Side-chain preferences of a nanobody designed against UPF0102 protein DEP86_02455

The target was UPF0102 protein DEP86_02455 from the Parcubacteria group.

Target sequence: MGDMSVRAVLGLAGEQAAARYLKRHGFRIVDQRWSCRFGEVDLVVEKDNQVVFVEVKTRTSNSFGGGVAAVGFRKSARLRATAYSYLQAKGLIGCPFRIDVVVVEPAGFGRFRISHLPSVVGEED

Starting nanobody, numbered sequentially along the chain: QVQLQESGGGLVQAGSSLRLACAATGSTVSFGAMGWYRQAPGKQRGMVAIIFRGGFKLYADSVKGRFTISRDNAKNTVYLQMNSLKPEDTATYYCHARERPRGIRSPPPNDYWGQGTQVTVSS

Predicted complex (target, then binder):
Amino acid sequence: MGDMSVRAVLGLAGEQAAARYLKRHGFRIVDQRWSCRFGEVDLVVEKDNQVVFVEVKTRTSNSFGGGVAAVGFRKSARLRATAYSYLQAKGLIGCPFRIDVVVVEPAGFGRFRISHLPSVVGEED
Amino acid sequence: QVQLQESGGGLVQAGSSLRLACAATGSTVSFGAMGWYRQAPGKQRGMVAIIFRGGFKLYADSVKGRFTISRDNAKNTVYLQMNSLKPEDTATYYCHARERPRGIRSPPPNDYWGQGTQVTVSS
Repeated sequence: MGDMSVRAVLGLAGEQAAARYLKRHGFRIVDQRWSCRFGEVDLVVEKDNQVVFVEVKTRTSNSFGGGVAAVGFRKSARLRATAYSYLQAKGLIGCPFRIDVVVVEPAGFGRFRISHLPSVVGEED
Repeated sequence: QVQLQESGGGLVQAGSSLRLACAATGSTVSFGAMGWYRQAPGKQRGMVAIIFRGGFKLYADSVKGRFTISRDNAKNTVYLQMNSLKPEDTATYYCHARERPRGIRSPPPNDYWGQGTQVTVSS
């Protein structure tokens, strides 16, 4: 029941908040928590016929500084590989995509502050 | 009209290498992916390797570490370097290209296939 259980609940709540935010802003949820050998993607969404992979970051600690959008080279490569694998698995080979980050921060009881950072990772480095 | 022309197949002994090439000619079409598939007698056509527009590469598990796909954008050509060939690699190898789909809900775009090139690996 320890820290792992609490963090899993917070992570799920953050992802649910991100999904609600994206729906309010015209995105359709296509898939959730899809995984392959390269990693996993939290949300797959669509708007205006464009597929968008979403990495949800829940800020539950004060360890991060002011930079919110930073995604390291290795994390970017992993997310990109996962996106391509998703497209191949779903018969969408060659379909254009982007990867967004949604940062979710608790802002009071039951409320979240959402920061949507589009196109943080593209198809190429 | 887009045409895909394979070359580089042949008969080789196990342990040898071959390099396949696939040149795309005809109308200028933006491909979202190009790749190689193979079919042995009595089996279904299977993916060997795909290179995506963004440079990402996928391989079938059976060829990982032995085969390498690459692209020469200036020549509009994709290559398959096949090292450490095994008798199990014997098949007709087909080049495939898919037009870049407009989006996730769009109709499937055009696919193009080469005529195939035979690779035979003797023990």

All structures and binding effects described here were computed, and none was measured.

The Arg98Gln/Pro101Arg variant was built from the starting nanobody, in whose CDR3 Arg98 lay against target Ile93 and Pro101 against target Gly94 and Cys95. It was predicted to be the stronger binder and became the current lead. Gln98 kept the Ile93 contact, while Arg101 packed against target Leu92 and Cys95 and formed a backbone hydrogen bond with Gly94. Replacing proline frees a backbone NH, which may have helped the loops pair, although neither mutation was examined alone.

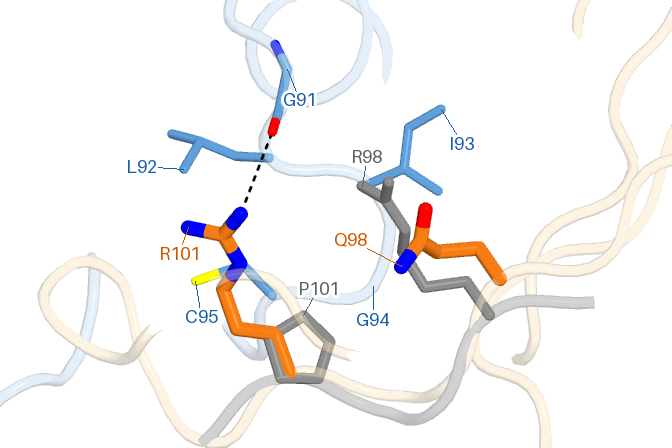
Arg98Gln/Pro101Arg beside target Gly91 to Cys95, with old side chains in gray, new ones in orange and target residues in blue. Here and below, any dashes link polar atoms that lie close in one sampled model; only those that persist from model to model count as bonds in the text.

Ile104Val/Arg105Phe altered two other CDR3 residues. Ile104 had packed against target Val30, Glu46, Val51 and Leu92, and Arg105 had formed a salt bridge with target Glu46. Predicted binding fell sharply relative to the current lead. No reliable complex emerged, but a shorter side chain in the largely hydrophobic patch and the loss of charge beside Glu46 were both plausible causes.

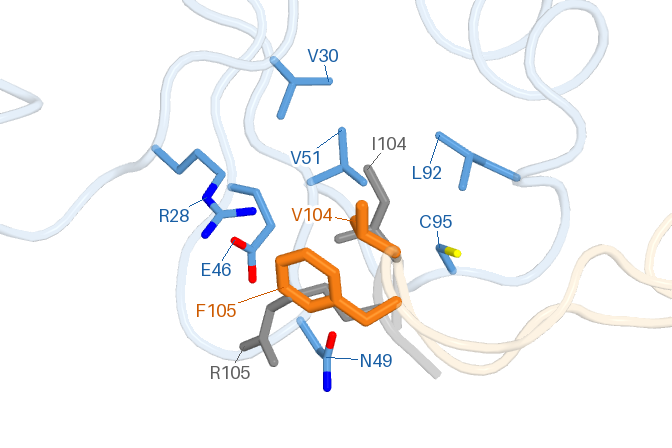
Ile104Val/Arg105Phe with target Arg28, Val30, Glu46, Asn49, Val51 and Leu92.

In Ala33Trp/Glu99Val, the residues replaced were CDR1 Ala33, which grazed target Ile93, and CDR3 Glu99, which grazed target Gly94. If tested, this variant would be expected to finish far behind the current lead. It could not be placed on the target with confidence. Such light contacts explained little, though tryptophan may have needed more room than the alanine site offered.

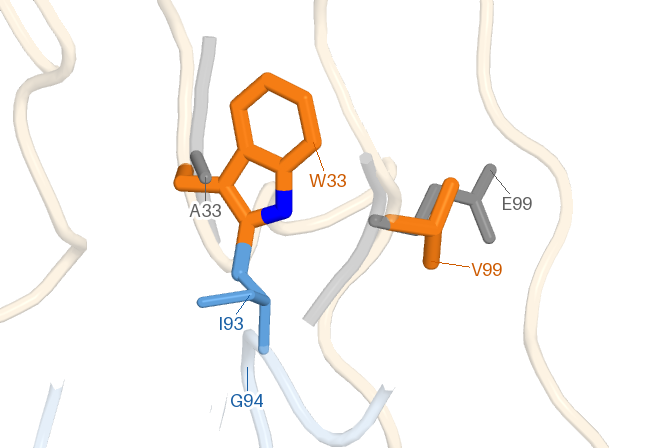
Ala33Trp/Glu99Val near target Ile93 and Gly94.

Leu58Phe/Gly103Ser changed CDR2 Leu58, which rested on target Phe38 and Gln88, and CDR3 Gly103, which brushed target Asn49, Cys95 and Pro96. Following these mutations, modelled binding was greatly reduced. Ser103 gained a hydrogen bond to Asn49, but Phe58 retained only Phe38. The binder also lost the salt bridge from Arg100 to target Glu123 and the backbone pairing of Ile104 with Asn49, suggesting a disturbance beyond the mutated sites.

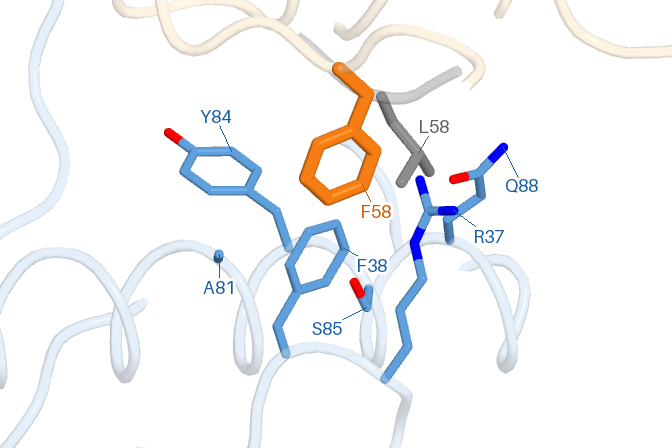
Leu58Phe among target Arg37, Phe38, Ala81, Tyr84, Ser85 and Gln88.

The Gly54Asn/Gly103Ser variant paired the same serine with a mutation of CDR2 Gly54, which had lain loosely near target Tyr84, Glu123 and Glu124. It was predicted to bind more strongly and became the current lead. Asn54 hydrogen-bonded to Tyr84, and Ser103 to target Asn49. The pose shifted, bringing binder Tyr37 and Ile50 onto target Gln88 and binder Met47 onto target Phe38, while binder Asp61 lost its salt bridge with target Arg37. Small polar side chains apparently suited these sites. Because Ser103 was accommodated here, Phe58 seemed the likelier cause of the preceding decline.

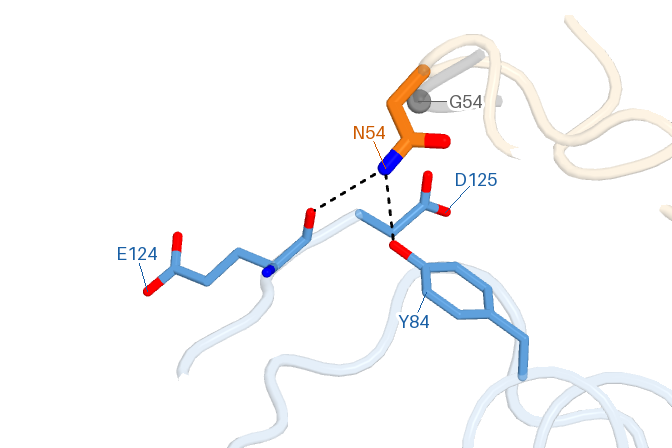
Gly54Asn with target Tyr84, Glu124 and Asp125, the old binder laid onto the new pose.

Ala33Asn/Arg102Ala replaced two lightly engaged binder residues, Ala33 near target Ile93 and Arg102 near target Asn49, Cys95 and Pro96. Computed binding dropped far below that of the current lead, and no dependable pose was found. The contacts did not account for this, although both variants that enlarged Ala33 had now fared badly, consistent with limited space there.

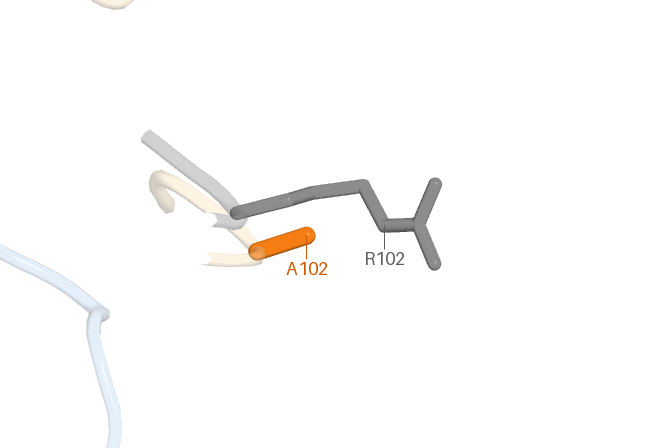
Arg102Ala, with no target residue close enough to be drawn.

The single mutation Phe52Leu concerned a CDR2 ring that packed against target Tyr84, Gln88 and Ile93. In a test, the variant would be expected to trail the current lead by a wide margin. Its placement on the target was uncertain. Leucine is hydrophobic but smaller and not flat, so a broad ring was probably needed to span the target's helix and the loop following it.

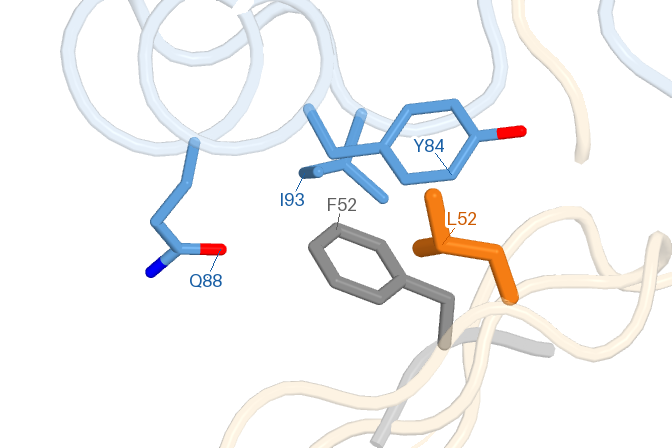
Phe52Leu with target Tyr84, Gln88 and Ile93.

Arg53Asn/Tyr59Trp involved CDR2 residues that only skimmed the target, Arg53 at Asp125 and Tyr59 at Phe38. Predicted binding was essentially unaltered, and the current lead was retained. Asn53 made no persistent contact, and Trp59 merely brushed target Arg37 and Phe38. Both positions appeared too peripheral to matter much.

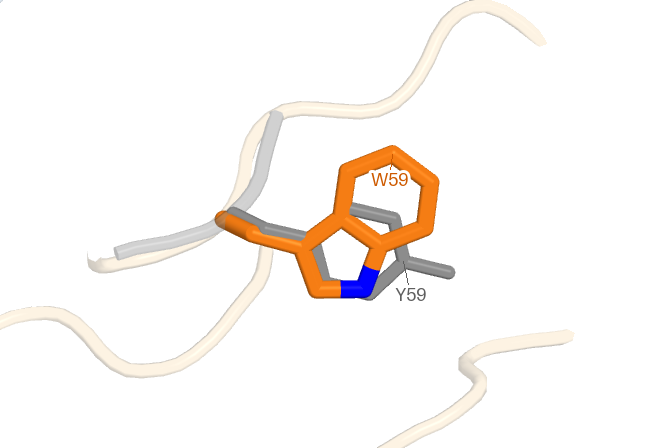
Tyr59Trp, with no target residue near enough to be shown.

The Arg100Glu variant reversed the charge of a CDR3 residue that, in the current lead, made only glancing contact with target Ile93 and Gly94. It was the stronger binder in the predictions and became the current lead. Glu100 packed against both residues, and binder Gln98 settled against Ile93. With no new salt bridge, the benefit may have come from closer seating of the loop, perhaps helped by less repulsion within the arginine-rich CDR3.

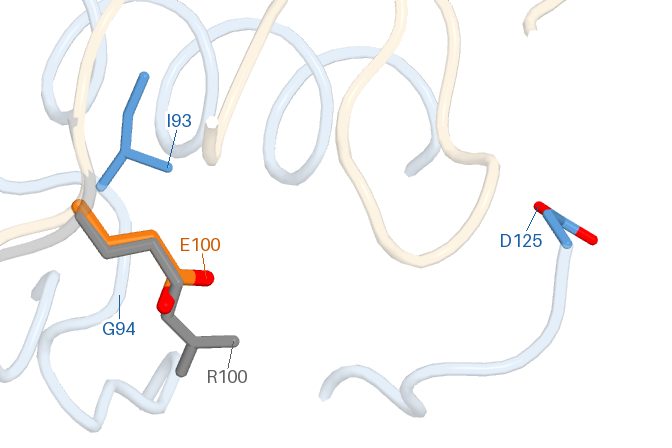
Arg100Glu with target Ile93, Gly94 and Asp125.

Asn54Trp/Glu100Phe placed aromatic residues where Asn54 had hydrogen-bonded to target Tyr84 and Glu100 had packed against target Ile93 and Gly94. Modelled binding was down steeply against the current lead. Phe100 preserved the packing, but Trp54 scarcely reached Tyr84. Binder Gln98 lost its hydrogen bond to target Gln88 and its contact with Ile93, and binder Leu58 left target Ser85. The added bulk probably unsettled the fit, though the effect could not be assigned to either ring.

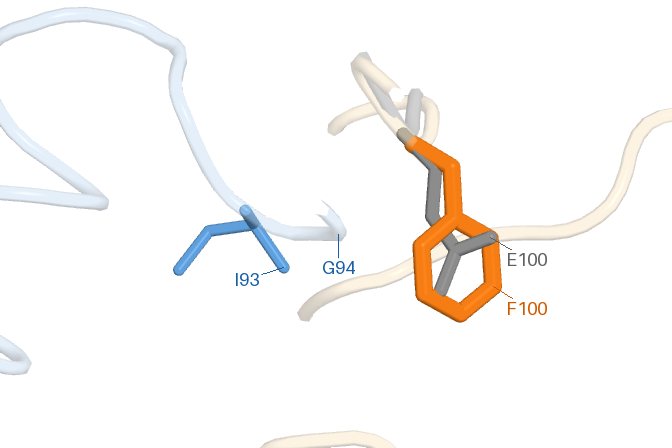
Glu100Phe beside target Ile93 and Gly94.

Asn54Phe/Phe56Trp modified the CDR2 face that met the target helix, where Asn54 bonded to target Tyr84 and Phe56 covered target Arg80, Ala81 and Tyr84. If tested, it should fall well short of the current lead. No credible pose was obtained. Phenylalanine could not replace the asparagine's hydrogen bond, and two larger side chains so close together may have crowded the helix.

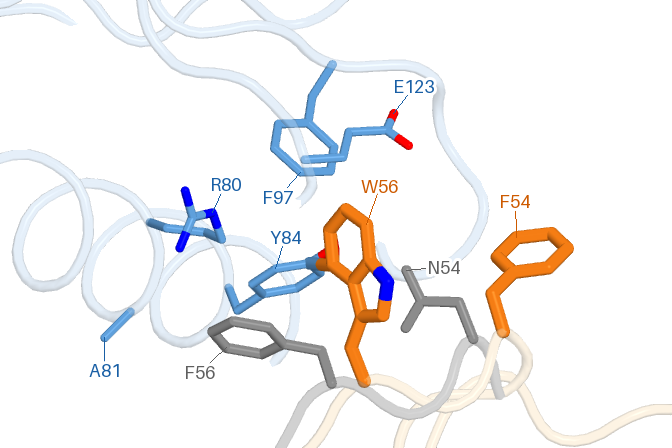
Asn54Phe/Phe56Trp with target Arg80, Ala81, Tyr84, Phe97 and Glu123.

Tyr59His/Arg105Lys exchanged Tyr59, at the fringe of target Phe38, and Arg105, which formed a salt bridge with target Glu46 but also sat near the like-charged target Arg28. Computed binding was about the same afterwards, so the current lead stood. His59 remained marginal, Lys105 only brushed target Asn49, and binder Met47 picked up a contact with target Arg37. The salt bridge thus seemed dispensable, possibly because the repulsion from Arg28 disappeared with it.

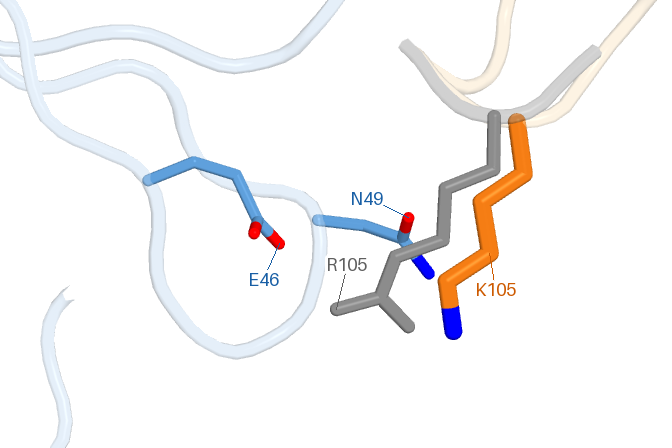
Arg105Lys with target Glu46 and Asn49.

The Arg101Tyr/Ile104Leu variant was next built from the current lead. There, Arg101 hydrogen-bonded to the backbone of target Gly91, packed along Gly91, Leu92 and Cys95, and paired its own backbone with Ile93 and Cys95, while Ile104 lay on target Val30, Glu46 and Leu92. The variant was predicted to be much the weaker binder. Tyr101 kept the Ile93 pairing but lost the hydrogen bonds to Gly91 and Cys95, and Leu104 moved off Val30 toward target Asn49 and Cys95. Hydrogen bonds from binder Tyr37 to target Gln88 and from binder Ser103 to Asn49 also vanished. Side-chain shape, and not hydrophobicity alone, appeared to matter here.

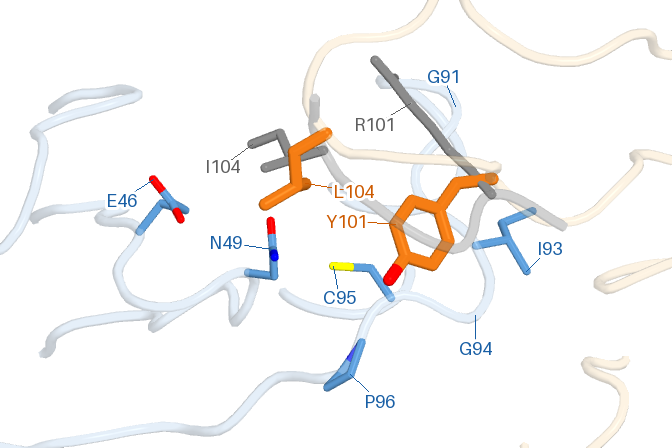
Arg101Tyr/Ile104Leu with target Glu46, Asn49, Gly91 and Ile93 to Pro96.

Phe56Gln/Arg102Thr replaced the ring lying across target Arg80, Ala81 and Tyr84, together with a residue linked to target Asn49 by a backbone hydrogen bond. Predicted binding was lower than that of the current lead. Thr102 kept that bond, whereas Gln56 touched only Tyr84, and binder Glu100 slipped off target Gly94. Reduced coverage of the helix was the more likely explanation.

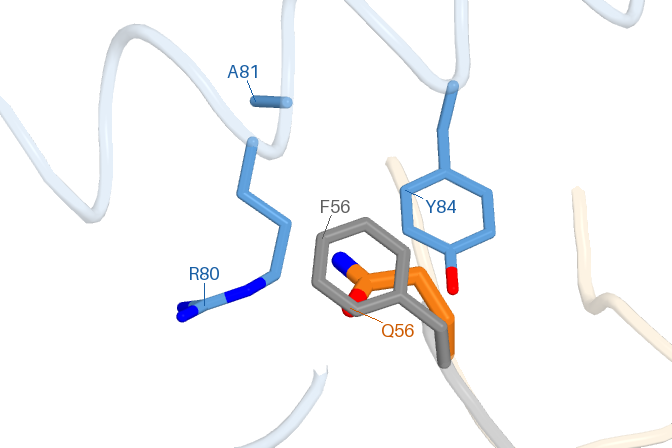
Phe56Gln with target Arg80, Ala81 and Tyr84.

Phe56Ser/Ile104Val shortened both Phe56, on the target helix, and Ile104, on target Val30, Glu46 and Leu92. This variant would be expected to test far below the current lead. It yielded no trustworthy complex, as had been the case for the earlier Val104 variant. Removing nonpolar surface at two separate sites probably left too little packing, though their individual shares were unknown.

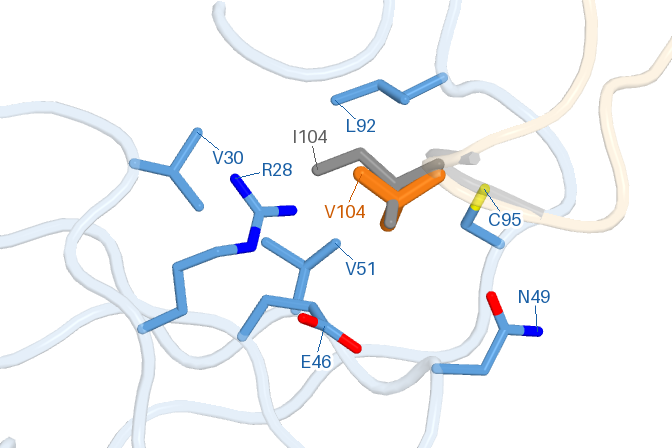
Ile104Val with target Arg28, Val30, Glu46, Asn49, Val51 and Leu92.

Arg101Ser/Ile104Ser put serines in place of Arg101, which ran along the target loop from Gly91 to Cys95, and Ile104, which shared target Leu92 with it. Following these mutations, predicted binding was severely reduced, and the pose could not be established. Serine presumably offered neither the reach of arginine nor the nonpolar surface of isoleucine.

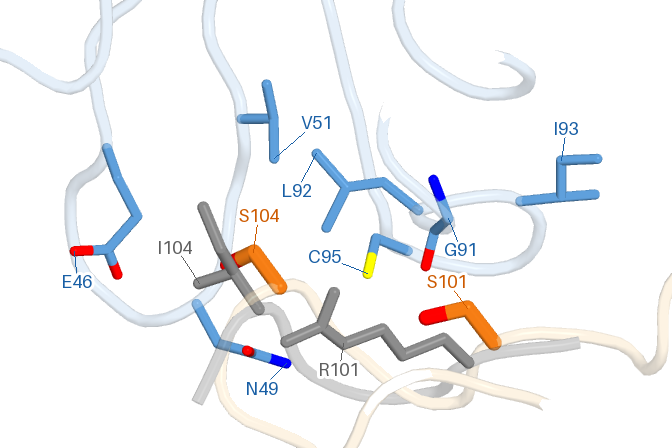
Arg101Ser/Ile104Ser laid onto the earlier design's pose, with target Glu46, Asn49, Val51, Gly91 to Ile93 and Cys95.

The best design overall was therefore the Arg100Glu variant, carrying Gly54Asn/Arg98Gln/Arg100Glu/Pro101Arg/Gly103Ser in total. It was predicted to bind far better than the starting nanobody, and its interface was modelled with confidence.

Final sequence: QVQLQESGGGLVQAGSSLRLACAATGSTVSFGAMGWYRQAPGKQRGMVAIIFRNGFKLYADSVKGRFTISRDNAKNTVYLQMNSLKPEDTATYYCHAQEERRSIRSPPPNDYWGQGTQVTVSS

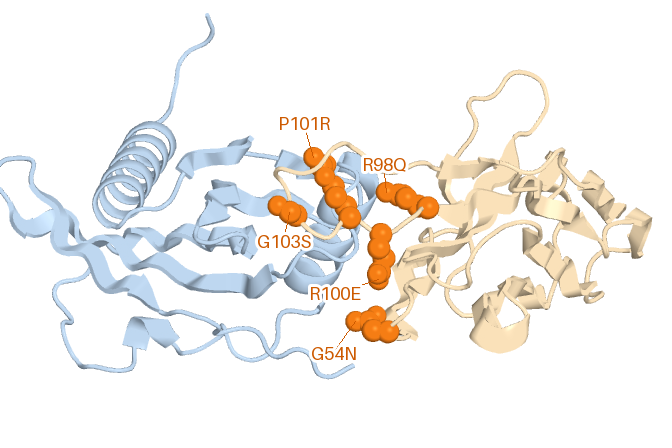
The whole final complex, with the target in pale blue, the binder in pale orange and side chains differing from the start as orange spheres.

On the target helix from Arg80 to Gln88, the predictions favored binder phenylalanines at 52 and 56, leucine at 58, and hydrogen bonds from Asn54 to target Tyr84 and from Tyr37 and Gln98 to target Gln88. Along the target loop from Gly91 to Cys95, they favored glutamate over arginine at binder position 100, and at 101 an arginine combining backbone pairing with a long hydrogen-bonding side chain. They also favored a small polar residue at 103 for target Asn49 and isoleucine at 104 for the patch around target Val30 and Leu92. Binder positions 53 and 59 appeared tolerant, and lysine could stand in at 105.

The predictions disfavored leucine at 52 and variants that enlarged Ala33, placed rings at 54 or 58, or replaced Phe56, Arg101 or Ile104. Only Phe52Leu and Arg100Glu were examined singly, so the other preferences remained inferences from paired mutations. Overall, the modelled target favored closely fitted nonpolar side chains bordered by well-placed hydrogen bonds over added bulk.